# Antibody variants against a pentapeptide repeat protein

The target was a pentapeptide repeat protein from Pseudomonadota: MQVQIDSQTFDRTLPSTTGWEENSFWYCTFTGLNEEGGSIDSAFLSCKFAHCEWYWGLFNMAVFVGVKFTDCTFRGTSFAGCKFVECEFVRCHFTTDNLGGSCSFNDTRWYSCSQSGTRGIEHVFKDAF

The starting Fv, with heavy (HC) and light (LC) chains each numbered sequentially, was: VH: QVQLQESGPGLVKPSETLSLTCTVSGFNILNQRWHWVRQAPGKGLEWLGVIKGPDKALYNTPFTSRLTISVDTSKNQFSLKLSSVTAADTAVYYCARFGSSYFDHWGQGTLVTVSS VL: EIVLTQSPDFQSVTPKEKVTITCRASQSVESKLHWYQQKPDQSPKLLIKHASVLVSGIPSRFSGSGSGTDFTLTINSLEAEDAATYYCQQGRYLLRTFGQGTKLEIK

Here is the predicted structure of the unmutated complex.
Amino acid sequence: MQVQIDSQTFDRTLPSTTGWEENSFWYCTFTGLNEEGGSIDSAFLSCKFAHCEWYWGLFNMAVFVGVKFTDCTFRGTSFAGCKFVECEFVRCHFTTDNLGGSCSFNDTRWYSCSQSGTRGIEHVFKDAF
Amino acid sequence: QVQLQESGPGLVKPSETLSLTCTVSGFNILNQRWHWVRQAPGKGLEWLGVIKGPDKALYNTPFTSRLTISVDTSKNQFSLKLSSVTAADTAVYYCARFGSSYFDHWGQGTLVTVSS
Amino acid sequence: EIVLTQSPDFQSVTPKEKVTITCRASQSVESKLHWYQQKPDQSPKLLIKHASVLVSGIPSRFSGSGSGTDFTLTINSLEAEDAATYYCQQGRYLLRTFGQGTKLEIK
Repeated sequence: MQVQIDSQTFDRTLPSTTGWEENSFWYCTFTGLNEEGGSIDSAFLSCKFAHCEWYWGLFNMAVFVGVKFTDCTFRGTSFAGCKFVECEFVRCHFTTDNLGGSCSFNDTRWYSCSQSGTRGIEHVFKDAF
Repeated sequence: QVQLQESGPGLVKPSETLSLTCTVSGFNILNQRWHWVRQAPGKGLEWLGVIKGPDKALYNTPFTSRLTISVDTSKNQFSLKLSSVTAADTAVYYCARFGSSYFDHWGQGTLVTVSS
Repeated sequence: EIVLTQSPDFQSVTPKEKVTITCRASQSVESKLHWYQQKPDQSPKLLIKHASVLVSGIPSRFSGSGSGTDFTLTINSLEAEDAATYYCQQGRYLLRTFGQGTKLEIK
């Protein structure tokens, strides 16, 4: 069941009543998250992520609309069935985990996205940039 | 919806390899994190490891030299192999799906006995 | 490795009593602490997620609290069907760990 979370700011952690499953985040700001593993299957509309890192994460059927990522790092993170619509990536890094495993993208679609200073997505984002 | 079913031999001889398969229905196996957890008789739950599709596995420290978790995408199955087993490896073995930070689906479990 | 220590290991309780089970983590797991119920010969069943969120279909007599390192599972009025073993589990770190379990029996 989706829960709508509106105009919240999350610094380094999510609160106890908030998880990544079956939620929608509207106009939320996420700063300094450091996530290890786990699945993310929420929708994000007009959100901002800054200085966040995902290690071995799985974005599963996640939807991002009008989302800005700034100085975020994705290490060995998988994106499965995701949609990125009018998203912006600024100084982000898609890189390997400690075992040399790259990020992966399966059935993930990109629509009217932009990037600057971002590395590791050039060869997998066919129609985003 | 998501259903998990363990299968494999219930009896394994000491020093041999324990081999189990988890059959997944309701989801594409490549899009999830799949785990093995075991429980020795009368004991607690012990996490063994995880695999994300065909990419990489991570194993609990005591098992890094003996445990292999693999996936067969054509059959939508993932498997466990534990080599050089002893009686201490007698347990009910569960396969499980990991949600955001918890296990949201479990198989029924299968007892594997290590005995001569 | 994060060690989760539950208390008590075992408790024999009378129906209708309030039961409290604790779980202490060796370092902060934030709110990524979850509770499972396991009845004999059954798979674990998720009761409480994210320390305090009751899973749909679980009776309201179950509740959870805590964050960081100290967590509590409460059963407000024990029913006979609550006889089971209860486990906490942390999801903050990749090497997943469970508490050692708390077995509840009905007198």

All structures and binding outcomes described here were computed predictions, and none was measured in an experiment.

## The binder's loops around target Glu21, Glu36 and Trp56

The first variant changed HC serine 100 to lysine in CDR-H3, where the serine lay against target Glu21 and hydrogen-bonded to it. Predicted binding was greatly reduced. No reliable pose emerged, so the lysine's contacts were unknown; despite its complementary charge, it may have been too long for the site.

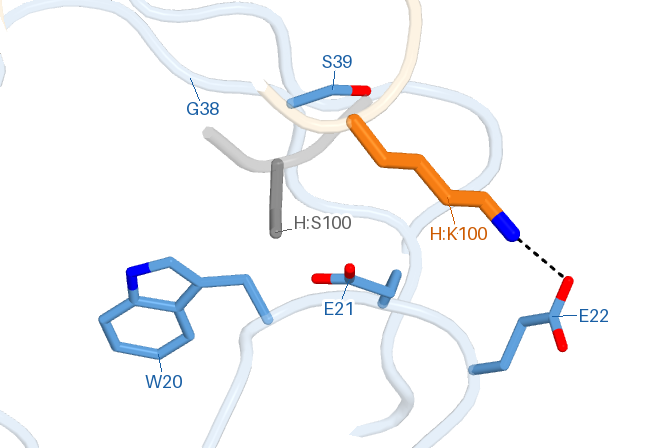
HC serine 100 to lysine near target Glu21 and Ser39, with the old side chain gray, the new one orange and target residues blue. Throughout, dashed lines are the polar contacts of just the one model drawn; the text goes by what most predictions agree on, which may be fewer bonds.

In CDR-H2, HC lysine 52 to tyrosine replaced a residue that rested on target Trp56 and hydrogen-bonded to the backbone of target Gly76. The mutation was computed to be unfavorable. The complex could not be modelled with confidence, but a rigid ring would plausibly struggle to reproduce both contacts of a flexible lysine.

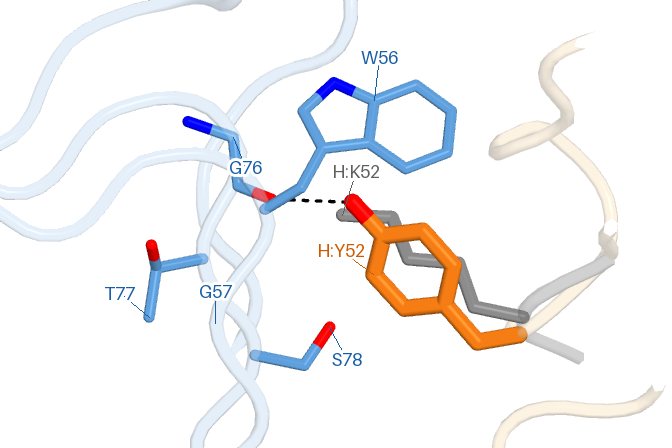
HC lysine 52 to tyrosine, with target Trp56, Gly76 and Ser78.

HC serine 100 to arginine again replaced the small hydrogen-bonding partner of target Glu21. This variant was predicted to bind far more weakly than the baseline, still the starting design. Its placement was uncertain, although the similar results for two long, basic residues suggested that fit mattered more here than charge.

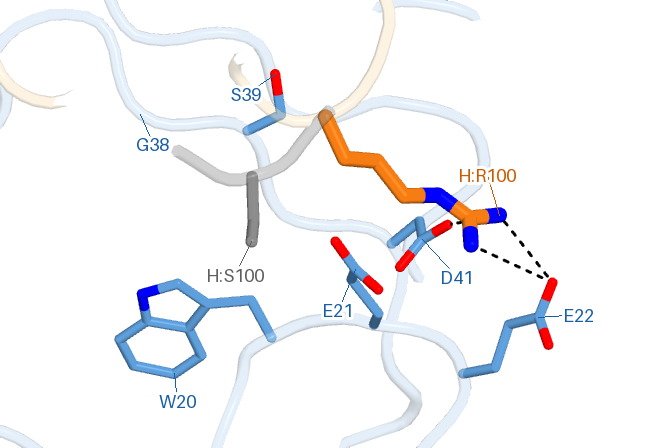
HC serine 100 to arginine, with target Glu21, Glu22 and Asp41.

LC leucine 94 to histidine altered a CDR-L3 residue nestled against target Glu36, Tyr55 and Trp56. The modelled interface deteriorated sharply. No dependable geometry was obtained; a polar imidazole was probably a poor substitute for leucine beside two aromatic rings.

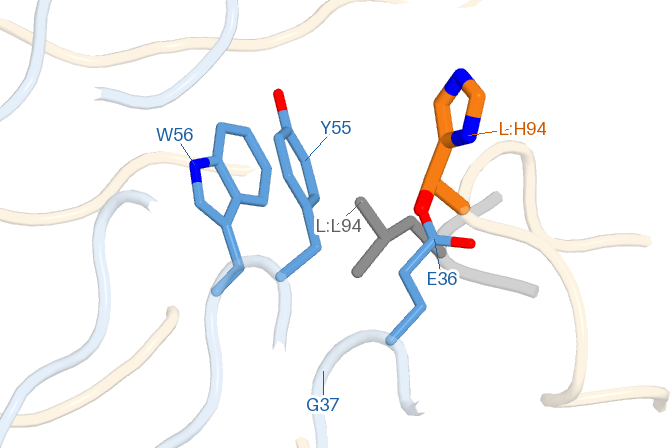
LC leucine 94 to histidine beside target Glu36, Tyr55 and Trp56.

Nearby, LC arginine 96 to leucine removed a side chain that only grazed target Glu36, Gly37 and Gly38. It was computed to be strongly unfavorable. The binding mode was unresolved, and the sparse original contacts did not explain the loss. Arginine may have supported the loop or complemented the acidic surface.

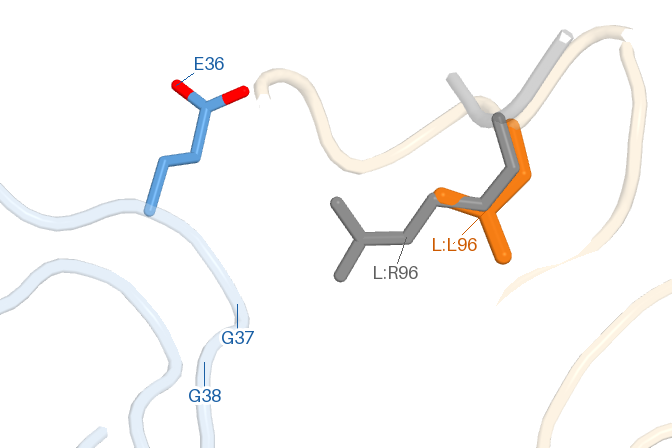
LC arginine 96 to leucine near target Glu36, Gly37 and Gly38.

The framework mutation LC lysine 49 to arginine kept the charge of a residue in marginal contact with target Glu21. Predicted binding fell steeply, and the starting design remained the baseline. Without a trustworthy pose the cause was unclear, though the larger guanidinium group might have crowded its neighbors.

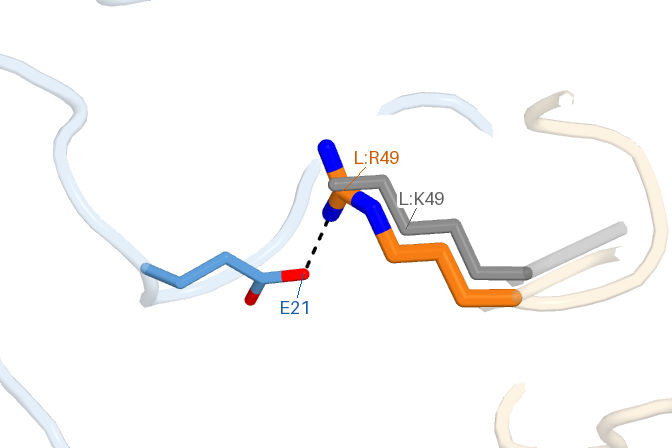
LC lysine 49 to arginine beside target Glu21.

## CDR-H1 and the target backbone

HC arginine 33 to glutamine replaced a residue hydrogen-bonded to the backbone of target Trp56 and Gly57. The modelled interface improved greatly, and this variant became the baseline. HC Gln33 hydrogen-bonded to target Ser39 and the Gly38 backbone and lay against target Leu58, while HC Lys52 gained bonds to target Ser78 and the Gly57 backbone. The shorter amide appeared to suit this polar patch and may have made room for the lysine.

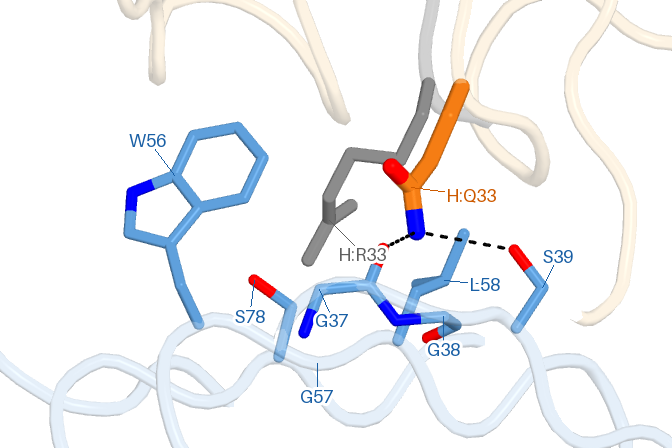
HC arginine 33 to glutamine among target Gly38, Ser39, Trp56, Gly57 and Leu58.

## The light-chain loops

LC tyrosine 93 to proline changed a CDR-L3 residue with only a glancing contact to target Glu36. The variant was predicted to bind much more weakly. It could not be placed reliably on the target. Since the tyrosine touched so little, proline's restriction of the loop backbone was a likelier cause than the lost contact.

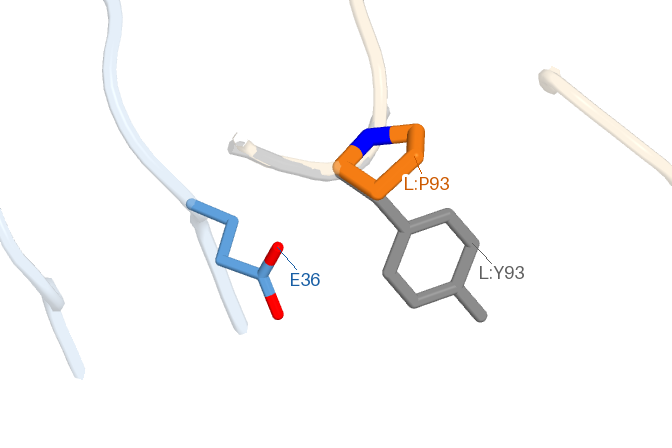
LC tyrosine 93 to proline near target Glu36.

In CDR-L1, LC serine 31 to aspartate put a charge where serine had rested against target Ser16. Predicted binding was reduced. The aspartate kept that contact and added a hydrogen bond to the Ser16 backbone, but despite further gains elsewhere, target Glu21 lost its salt bridge with LC Lys49 and its hydrogen bond with LC His50. Extra negative charge may have been poorly tolerated near this acidic surface.

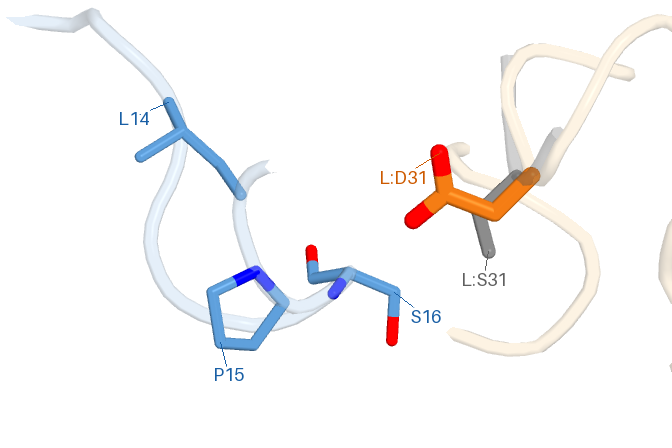
LC serine 31 to aspartate, with target Leu14, Pro15 and Ser16.

LC tyrosine 93 to arginine returned to the position that skimmed target Glu36. Predicted binding was essentially unchanged, and the mutation was not kept. The arginine formed a salt bridge with that glutamate, a gain perhaps offset by the cost of desolvating and ordering a flexible side chain.

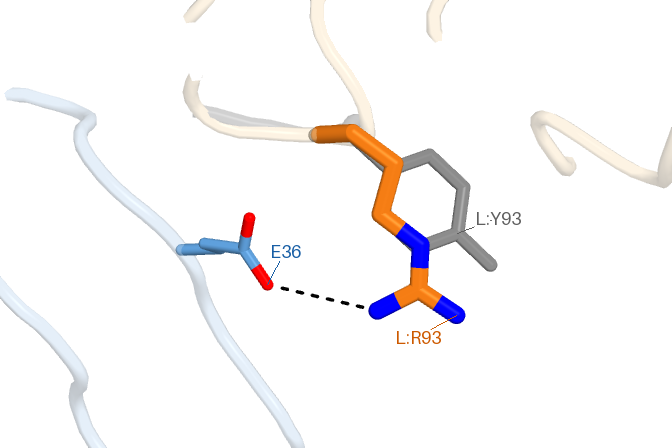
LC tyrosine 93 to arginine beside target Glu36.

LC leucine 94 to serine shortened the residue that lay against target Glu36, Tyr55 and Trp56 and bonded to Glu36 through its own backbone. The change was computed to be highly unfavorable. Serine kept the glutamate contacts and added a hydrogen bond there, but lost both aromatic partners, and new contacts elsewhere did not compensate. Together with the histidine variant, this implied a need for hydrophobic packing.

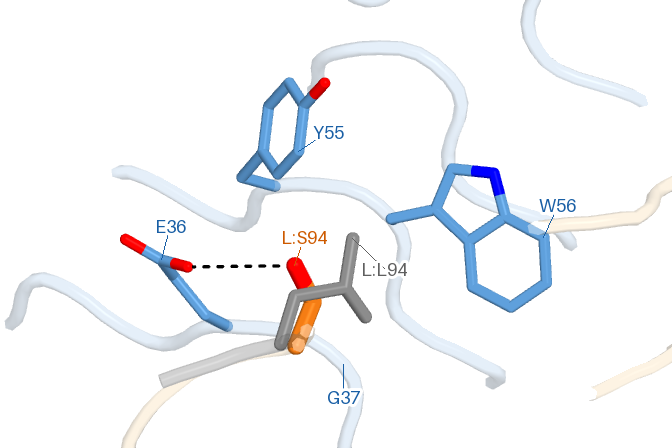
LC leucine 94 to serine, with target Glu36, Tyr55 and Trp56.

## CDR-H2 and the CDR3 loops

HC leucine 58 to proline altered another residue lying against target Trp56. The variant was predicted to bind about as tightly as the baseline and was not carried forward. Proline preserved the tryptophan contact, which suggested that its nonpolar ring sufficed. Hydrogen bonds from HC Gln33 to target Ser39 and from HC Lys52 to the target Gly57 backbone disappeared without evident cost.

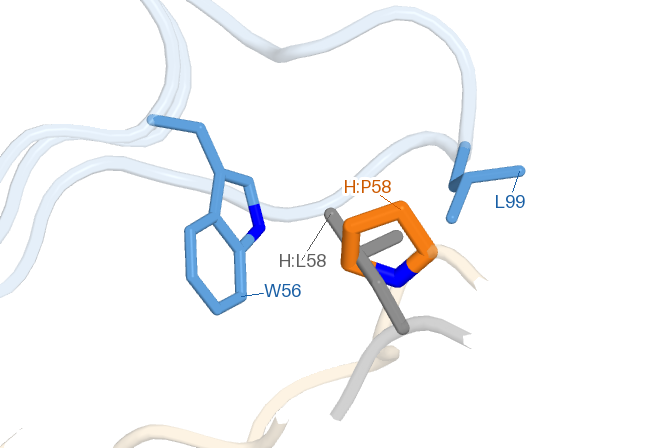
HC leucine 58 to proline near target Trp56 and Leu99.

HC glycine 99 to arginine added a side chain where CDR-H3 had made a main-chain hydrogen bond with target Ser39. Predicted binding was improved, and the mutation joined HC Gln33 in the baseline. In place of that bond, the arginine lay along target Glu21 and formed salt bridges with target Glu22 and Asp41. This position apparently offered a route to the acidic cluster that HC position 100 did not.

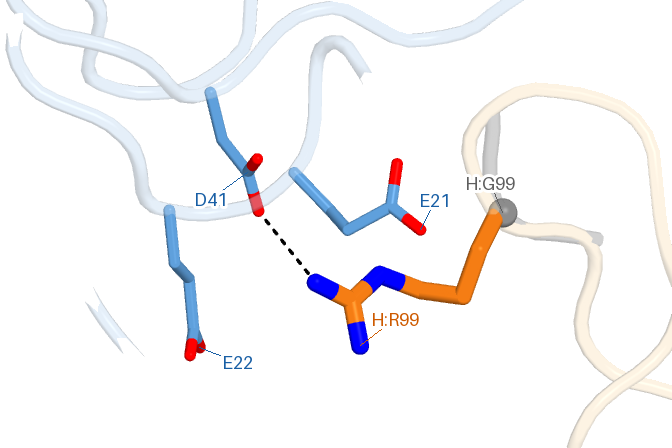
HC glycine 99 to arginine, with target Glu21, Glu22 and Asp41.

LC tyrosine 93 to arginine was then tested on this baseline, where the tyrosine still scarcely reached target Glu36. The effect was computed to be roughly neutral, and tyrosine was retained. The salt bridge to Glu36 formed again, while LC His50 lost its hydrogen bond to target Glu21. In both backgrounds, this added ion pair seemed to offer little net benefit.

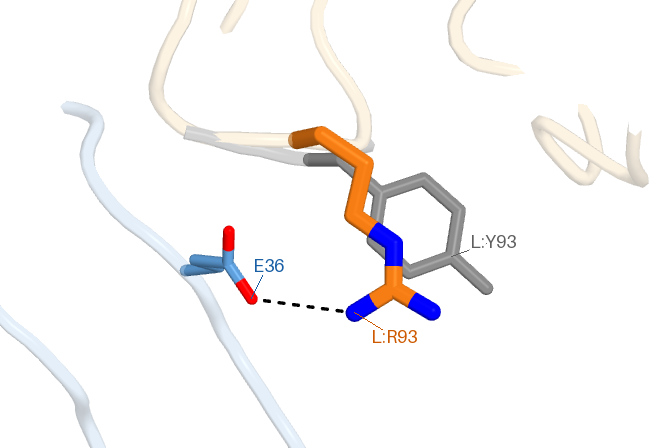
LC tyrosine 93 to arginine, shown with target Glu36.

HC phenylalanine 98 to leucine replaced a ring that now only brushed target Gly37, Gly38 and Ser39. The variant was predicted to bind more tightly and became the baseline. Leucine settled against target Gly38, HC Gln32 gained a hydrogen bond to target Asn60, and LC Leu94 regained its packing against target Glu36. The smaller nonpolar residue probably allowed a closer fit to the glycine-rich loop.

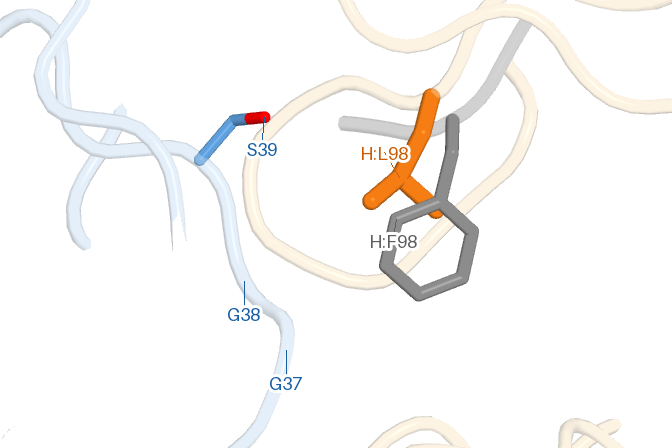
HC phenylalanine 98 to leucine beside target Gly37, Gly38 and Ser39.

HC leucine 98 to asparagine exchanged that partner of target Gly38 for a polar residue of similar size. The modelled interface deteriorated, so leucine stayed. Asparagine hydrogen-bonded to target Ser39 but gave up the Gly38 contact. Although other contacts appeared, HC Gln32 and Gln33 lost their bonds to target Asn60 and Ser39, respectively. Nonpolar packing appeared more useful here than another amide.

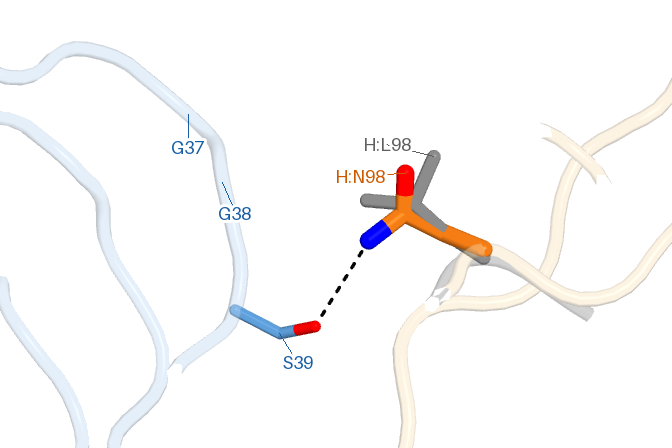
HC leucine 98 to asparagine beside target Gly37, Gly38 and Ser39.

## The interface as a whole

The best design combined HC arginine 33 to glutamine, HC phenylalanine 98 to leucine and HC glycine 99 to arginine. Its interface was modelled with confidence, and it was predicted to bind far more tightly than the starting design.

Its sequence was: VH: QVQLQESGPGLVKPSETLSLTCTVSGFNILNQQWHWVRQAPGKGLEWLGVIKGPDKALYNTPFTSRLTISVDTSKNQFSLKLSSVTAADTAVYYCARLRSSYFDHWGQGTLVTVSS VL: EIVLTQSPDFQSVTPKEKVTITCRASQSVESKLHWYQQKPDQSPKLLIKHASVLVSGIPSRFSGSGSGTDFTLTINSLEAEDAATYYCQQGRYLLRTFGQGTKLEIK

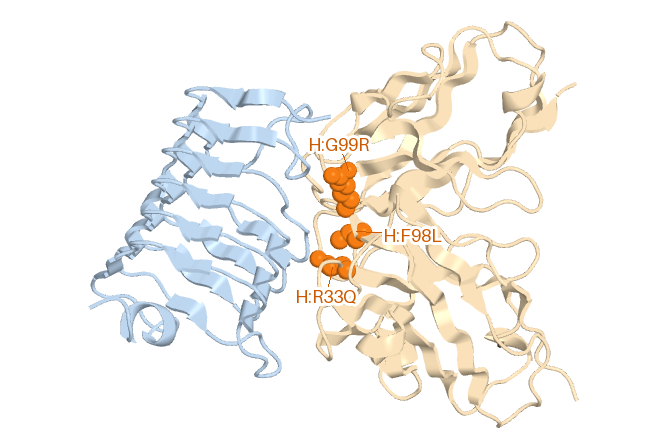
The final complex, with the target pale blue, the binder pale orange and the side chains that differ from the start as orange spheres.

Along target Gly37 to Ser39, the predictions favored medium-sized side chains: glutamine at HC 33 for hydrogen bonding and leucine at HC 98 for packing. At the acidic cluster of target Glu21, Glu22 and Asp41, they favored arginine at HC 99 beside a small serine at HC 100, with HC Tyr102, LC Lys49 and LC His50 also engaging Glu21. Around target Tyr55 and Trp56, they favored leucine at LC 94 and lysine at HC 52, while HC 58 accepted leucine or proline.

The predictions argued against long basic residues at HC 100, polar replacements at LC 94 or HC 98, tyrosine at HC 52, aspartate at LC 31 and proline at LC 93. LC Lys49 and Arg96 were best retained, however slight their initial contacts. Overall, a new hydrogen bond or salt bridge was no guarantee of better predicted binding, and the models favored side chains whose size and reach suited the site while preserving its nonpolar packing.